Antibody Fv variants against a Planococcaceae helix-turn-helix domain protein

The target is a helix-turn-helix domain protein from Planococcaceae, possibly one domain of a longer chain. The site comprises its C-terminal helix, an earlier helix and the adjoining loops.

Target sequence: MKKIQGIENLLIYLNSKECPMTEAQIRNLITLRTIPHSQPFGDMLIFDKDHIDWWVTEQRNQLSRLTE

Starting antibody Fv: VH: EVQLVESGAEVKKPGSSVKVSCKASGGTSSRIQISWVRQAPGQGLEWMGRIGINLGTTRYAQKFQGRVTITADESTSTAYMELSSLRSEDTAVYYCARDLLIFRDRMMAYWGQGTTVTVSS VL: QSALTQPASVSGSLGQSVTISCTGTSSDVEELGPVSWYQQHPGKAPNLMIYDTRRFRGVSNRFSGSKSGNTASLTISGLQAEDEADYYCSSDTDDLVTVFGGGTKLTVL

Modelled complex:
Amino acid sequence: MKKIQGIENLLIYLNSKECPMTEAQIRNLITLRTIPHSQPFGDMLIFDKDHIDWWVTEQRNQLSRLTE
Amino acid sequence: EVQLVESGAEVKKPGSSVKVSCKASGGTSSRIQISWVRQAPGQGLEWMGRIGINLGTTRYAQKFQGRVTITADESTSTAYMELSSLRSEDTAVYYCARDLLIFRDRMMAYWGQGTTVTVSS
Amino acid sequence: QSALTQPASVSGSLGQSVTISCTGTSSDVEELGPVSWYQQHPGKAPNLMIYDTRRFRGVSNRFSGSKSGNTASLTISGLQAEDEADYYCSSDTDDLVTVFGGGTKLTVL
């Protein structure tokens, strides 16, 4: 199971999944507590790759339901 | 079914304050955000600010910073917008809208009926 | 903050197509973020039509959204009298400030 450390690396990963975002957008999702993450020490952010993959799928499912 | 019901029309004097309520009901989302948008007669839509009802997190348009206060009561799913130091140019219809953010897509999917606020001497 | 520029008015004949543009005015080379489109009939609240390039639930497939660079477009095909309304684009800045365009009045001839 891989961990993604830091927002910069998450953005690279999300771009590879055809889900491009900005650092500010990710920080906003963290504030809203809608993206899986952990912050074990200070400003260090850790993203579990399997949880991020699930989140991307769930977000896409939500969008699909809005289009019917 | 998501519904937003706003409080009734208000007539106010310059220099006073107005507080409009917006009660949300229905829907299945666990994170509720409410935006406030106003529209002066014959004019376009103007975003004022947003609140997350659950966390109380707010964001304001710079134009209204210092005059607008948006609050919420999670137990009643009600948001409030208070605008102070009213002027005649604040005469407008004030809408609340259920605000959704999915990935980076912002959408105001559901709107209240609008509250007319008239500011006259 | 960054403005969204729309034409003040557009017109089209019944059965034809029209396109309403929405252009960001940021001085940087930054691409325009996701744009939502709202329709407003006189005396009514706005209705969400398009979020990014997708139609909101229940919106006719005559409405389509697209985006290229710093410009988003709403295209309405097969114009009907009921399409006569004001149309607004909207986008968020990176710091979660929402901006509306000035609005476009669509007249159906």

All structures and binding outcomes here are computed predictions, and none has been measured experimentally. Numbering is sequential along each chain shown. Binder residues are marked HC (heavy chain) or LC (light chain), and unmarked residues are the target's. Each mutant is made from, and compared with, the best design so far.

1. HC F103R is paired with LC Y51W. The CDR-H3 phenylalanine lies against target C19, W55, V56, Q59, R60 and L63, with a backbone hydrogen bond to Q59. The framework tyrosine contacts L63, L66 and T67 and hydrogen-bonds to the L63 backbone. The mutant ranks far lower and is dropped. It has no reliable modelled pose; a charge on a largely nonpolar patch or the bulkier tryptophan could be responsible.

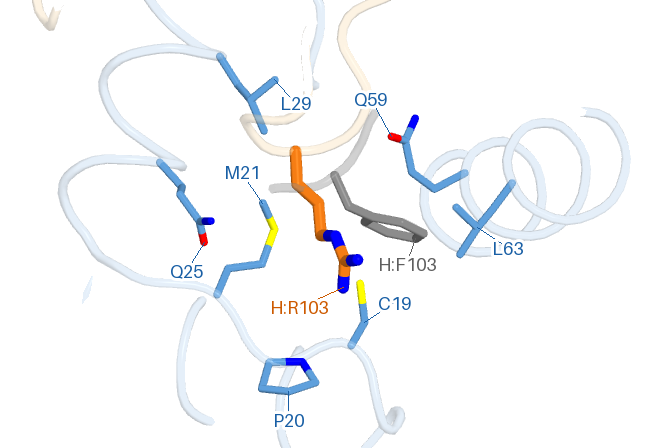
HC F103R, with the old side chain gray, the new one orange, and target residues including C19, M21, Q59 and L63 blue. Each close-up shows one of several predicted models, with close polar atoms joined by dashes; a bond that most other predictions lack is treated as absent in the text.

2. HC R104A shortens a CDR-H3 arginine that rests against target Q25. This is predicted to strengthen binding and is carried forward. Alanine still reaches Q25, HC F103 adds M21 and LC R57 packs against L66, although LC D94 loses its backbone hydrogen bond to N28. A small side chain may let the loop settle more comfortably.

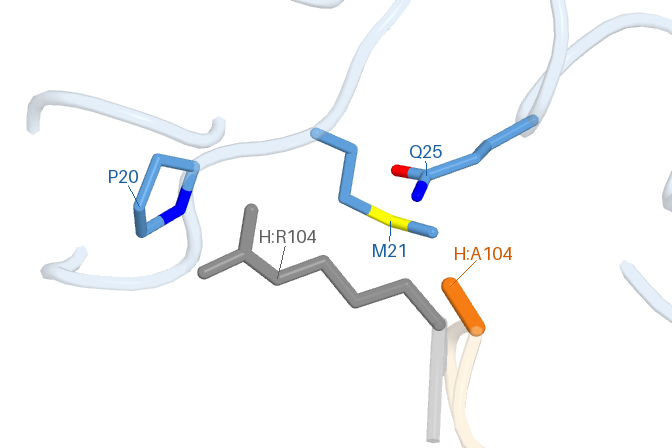
HC R104A beside target P20, M21 and Q25.

3. HC F103L and LC F56Y alter the ring in the target's patch around W55 and a CDR-L2 ring on L66. Predicted binding is much weaker, and neither is kept. The binder cannot be placed with confidence. Leucine may cover too little of the patch, or the added hydroxyl may suit L66 poorly.

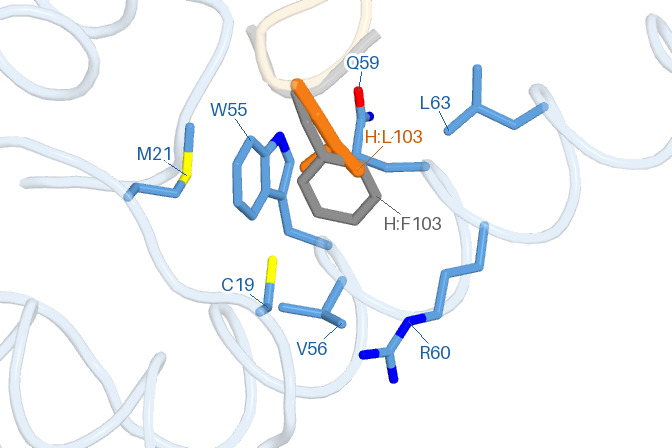
HC F103L among target C19, M21, W55, V56, Q59 and R60.

4. LC R54N and LC R57Y replace two CDR-L2 arginines. The first grazes target L63 and T67, while the second contacts L66 and E68 and shares a backbone-to-backbone hydrogen bond with L66. The pair ranks lower and is set aside. Asparagine makes no lasting contact, and tyrosine lies on T67 without the hydrogen bond, although HC M107 gains L63. A looser hold on the target's C-terminal end is a plausible cause.

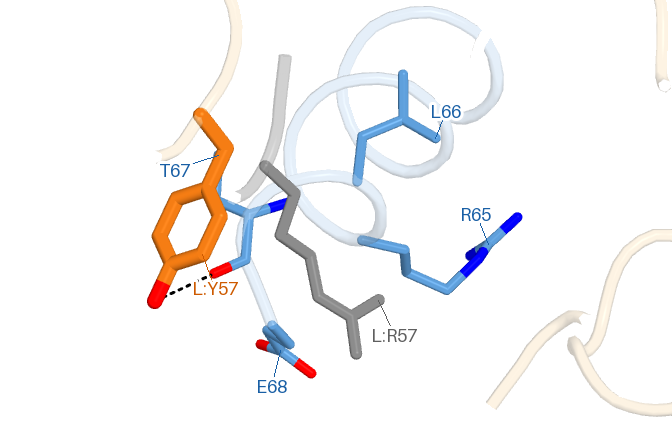
LC R57Y near target R65, L66, T67 and E68.

5. HC M107T replaces a CDR-H3 methionine that leans on target L66. Predicted binding is about the same, so methionine stays. Threonine makes no steady contact, HC I102 loses Q59 and LC L96 loses L32, while LC R54 settles onto L63. The methionine's contact appears dispensable.

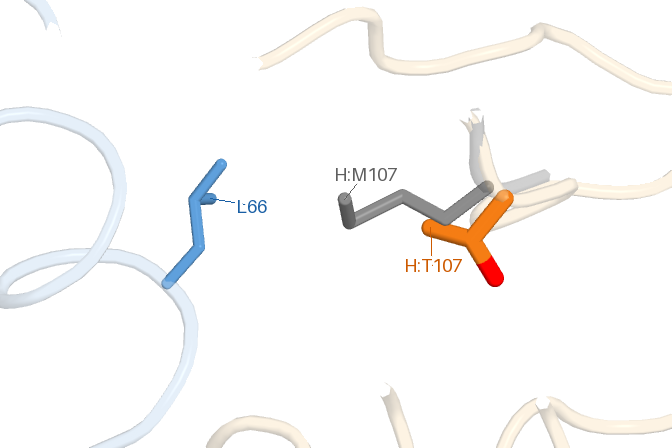
HC M107T beside target L66.

6. HC I102T comes with LC F56W. The CDR-H3 isoleucine sits against target Q59, Q62 and L63, and the phenylalanine against L66. The mutant ranks far below the best design so far and is discarded. No dependable pose emerges, but lost nonpolar surface against the helix or crowding by tryptophan could explain the fall.

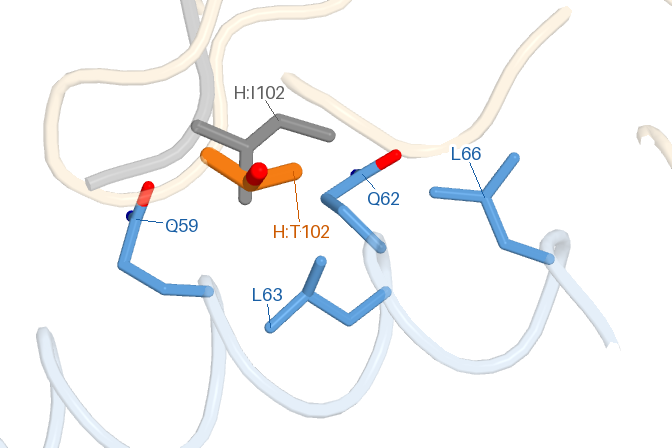
HC I102T with target Q59, Q62, L63 and L66.

7. HC I102Q changes the same helix-facing isoleucine, and LC D94N neutralizes a CDR-L3 aspartate that only brushes target N28. Together they are predicted to weaken binding greatly and are not retained. The modelled complex is too uncertain to read. Both mutants with a polar residue at HC 102 fare badly, suggesting a need for hydrophobic packing, though neither isolates the position.

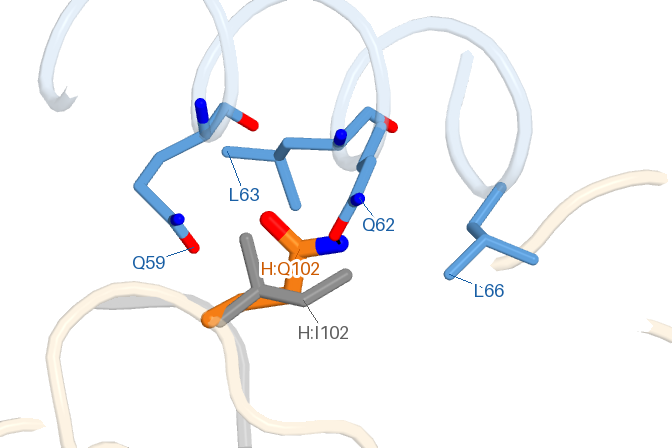
HC I102Q with target Q59, Q62, L63 and L66.

8. HC F103S removes the ring from the target's W55 patch, while LC R54M replaces an arginine lightly touching L63 and T67. The ranking drops sharply, and the best design so far stands. There is no trustworthy pose to inspect. Serine would probably leave the patch uncovered, although a cost from methionine cannot be excluded.

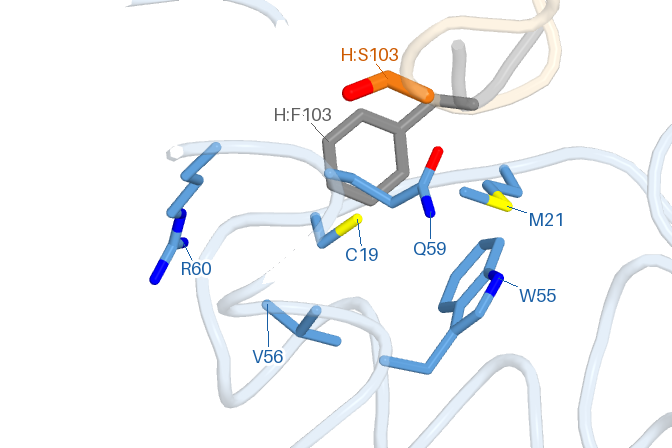
HC F103S among target C19, M21, W55, V56, Q59 and R60.

9. HC G52D changes a CDR-H2 glycine with no regular target contact, and LC D94S changes the aspartate at the edge of N28. This mutant ranks higher and becomes the best design so far. Neither position gains contact, but HC R31 now hydrogen-bonds to the L32 backbone, HC I102 reaches L66 and LC R54 rests on L63. The benefit seems indirect, perhaps through loop shape, and cannot be assigned to either substitution.

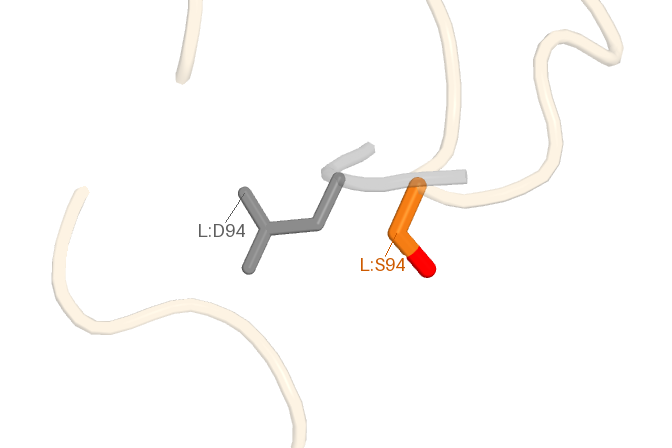
LC D94S, with no target residue close enough to be drawn.

10. HC M107T is combined with LC F56I. The methionine now only skims target L66, while the phenylalanine packs against it. Predicted binding strengthens, and both are kept. Threonine and isoleucine preserve those respective contacts, HC L101 gains a backbone hydrogen bond to Q62, and HC L55 reaches L32. Meanwhile HC I102 loses Q59 and L66, and LC R57 loses its packing on L66. Since threonine alone makes little difference in mutant 5, a better fit of the compact isoleucine is the likelier cause, though the background has changed.

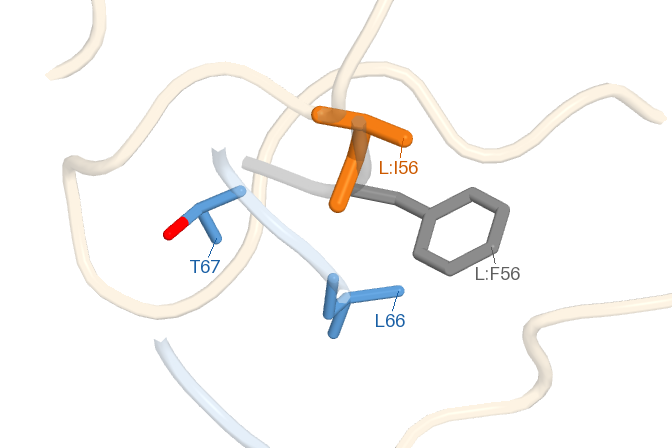
LC F56I beside target L66 and T67.

11. HC R106F replaces a CDR-H3 arginine in marginal contact with target L32. It ranks higher and is carried forward. Phenylalanine packs against L32 and LC S94 gains a backbone hydrogen bond to N28, while HC L55 leaves L32 and HC F103 leaves V56. A nonpolar ring is probably a better partner for the target leucine than a charged group.

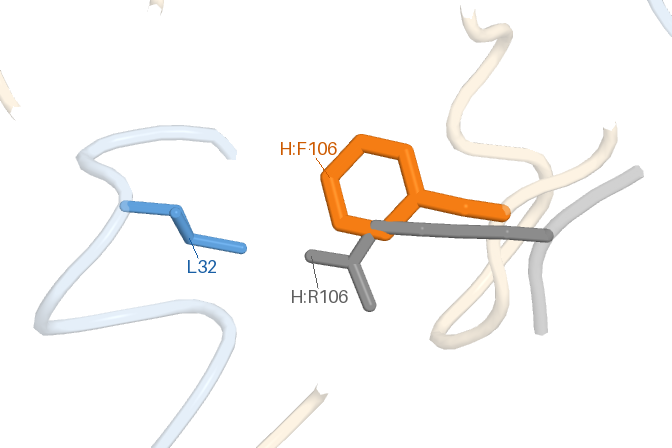
HC R106F beside target L32.

12. LC E31D shortens a CDR-L1 glutamate that has no persistent target contact. The ranking hardly moves, and glutamate stays. Aspartate also makes no steady contact and carries the same charge, which likely explains the result.

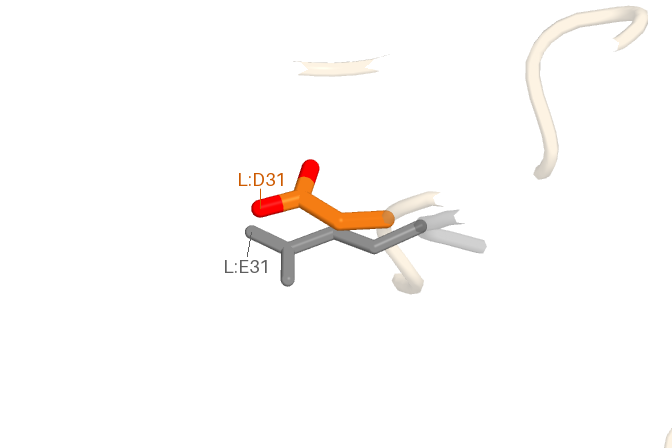
LC E31D, with no target residue near enough to show.

13. HC F103Q accompanies LC Y51I. The phenylalanine contacts target C19, W55, Q59 and R60, and the tyrosine L63 and L66. Binding is predicted to be far weaker, so both are rejected. Glutamine keeps the backbone hydrogen bond to Q59 but packs only against C19 and M21, and isoleucine scarcely reaches L63 and T67. The HC L101 bond to Q62 and LC R54 packing on L63 also disappear. Lost aromatic packing probably matters, at either position or both.

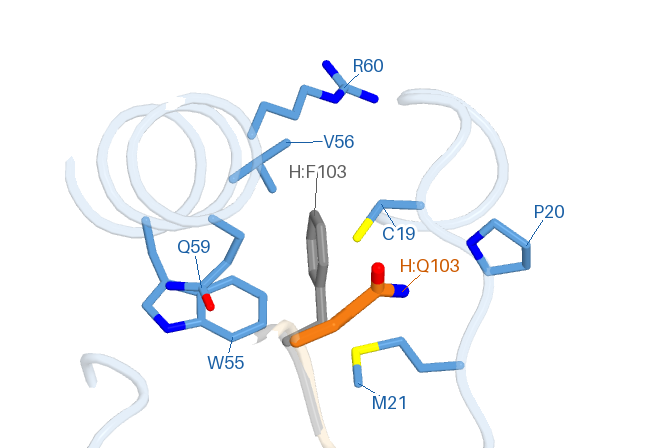
HC F103Q among target C19, M21, W55, Q59 and R60.

14. LC R54L replaces the arginine now lying against target L63 and T67. Predicted binding is essentially unchanged, and arginine remains. Leucine makes the same contacts, while LC Y51 loses L66. The position seems to supply packing more than charge.

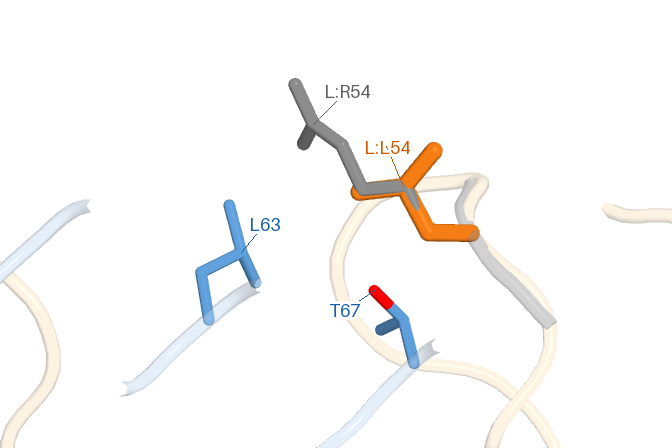
LC R54L beside target L63 and T67.

15. HC S29Y enlarges a CDR-H1 serine without stable target contact, and LC S94D restores aspartate where serine has a backbone hydrogen bond to N28. The mutant ranks about level and is not adopted. Tyrosine just grazes Q62 and R65, and aspartate keeps the hydrogen bond, which apparently does not depend on serine's side chain.

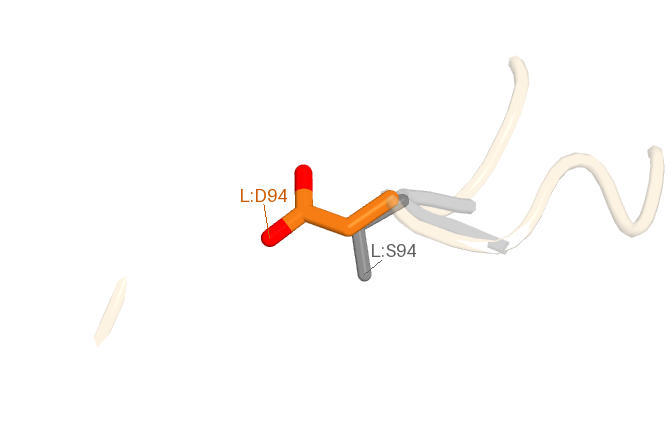
LC S94D, with no target residue within drawing distance.

16. HC D105N removes the charge from a CDR-H3 aspartate at the fringe of target Q25. Predicted binding holds steady, and aspartate is retained. Asparagine touches Q25 just as lightly, so the charge probably contributes little.

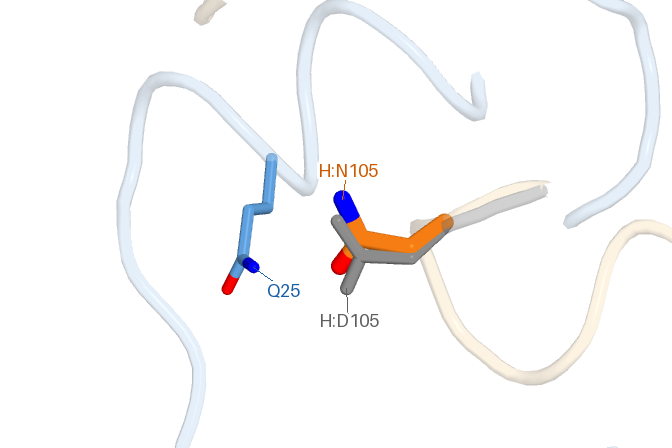
HC D105N near target Q25.

17. LC R55T shortens a CDR-L2 arginine in faint contact with target T67. The mutant ties with the best design so far, which stays in place. Threonine is equally peripheral, though LC R57 gains T67. This side chain appears to matter little to the interface.

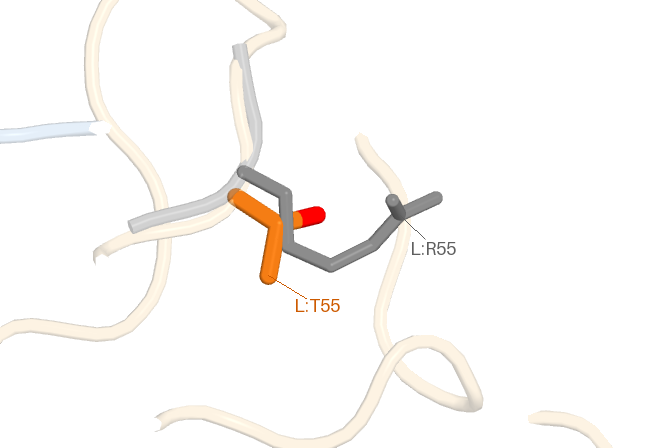
LC R55T, with no target residue close enough to appear.

18. HC L55W enlarges a CDR-H2 leucine resting on target R33. Predicted binding is much the same, and leucine stays. Tryptophan also rests on R33, and LC G58 gains a backbone hydrogen bond to E68. Leucine may already supply the useful packing here.

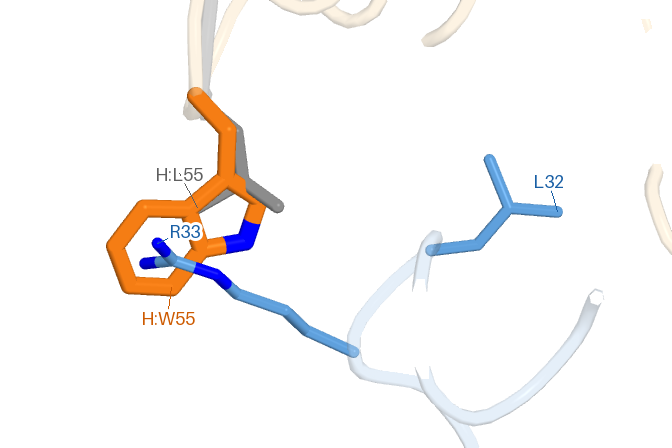
HC L55W beside target L32 and R33.

The best design overall is mutant 11, which carries HC G52D, HC R104A, HC R106F, HC M107T, LC F56I and LC D94S. It ranks far higher than the start, and its interface is predicted with confidence.

Final sequence: VH: EVQLVESGAEVKKPGSSVKVSCKASGGTSSRIQISWVRQAPGQGLEWMGRIDINLGTTRYAQKFQGRVTITADESTSTAYMELSSLRSEDTAVYYCARDLLIFADFTMAYWGQGTTVTVSS VL: QSALTQPASVSGSLGQSVTISCTGTSSDVEELGPVSWYQQHPGKAPNLMIYDTRRIRGVSNRFSGSKSGNTASLTISGLQAEDEADYYCSSDTSDLVTVFGGGTKLTVL

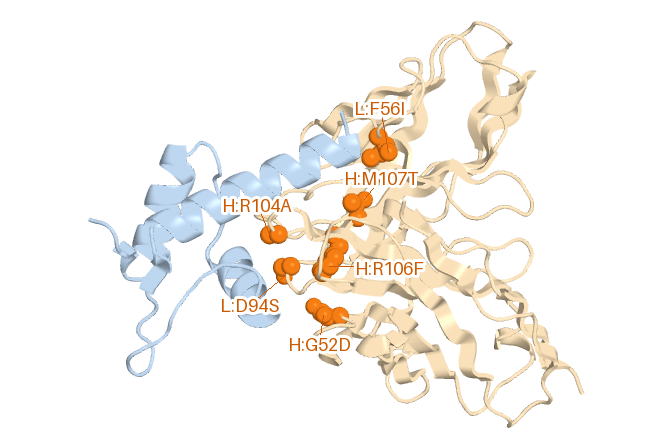
The whole final complex, with the target pale blue, the binder pale orange and side chains that differ from the start as orange spheres.

The predictions favor a largely hydrophobic CDR-H3 spanning both target helices. That means an aromatic HC F103 against C19, W55, Q59 and R60, a nonpolar HC I102 against Q62 and L63, a small HC A104 beside Q25 and L29, and the ring of HC F106 on L32. HC L100 and HC L101 extend this surface to L66, L29 and T34. At the target's C-terminal end, the favored arrangement has an aromatic LC Y51 on L63 and L66, an aliphatic LC I56 on L66, and arginine or leucine at LC 54 against L63 and T67. Hydrogen bonds involving backbone atoms frame this packing, linking HC F103 to Q59, HC L101 to Q62, HC R31 to L32 and R33, LC R57 to L66 and LC S94 to N28.

The predictions argue against replacing HC F103 or LC Y51, making HC 102 polar, putting tyrosine or tryptophan at LC 56, or combining LC R54N with LC R57Y. All these cautions rest on paired substitutions, with the most consistent evidence at HC F103, whereas the preferences for HC A104 and HC F106 come from single changes. The peripheral substitutions at LC 31, LC 55 and HC 105, like extra bulk at HC 55, leave predicted binding about where it is.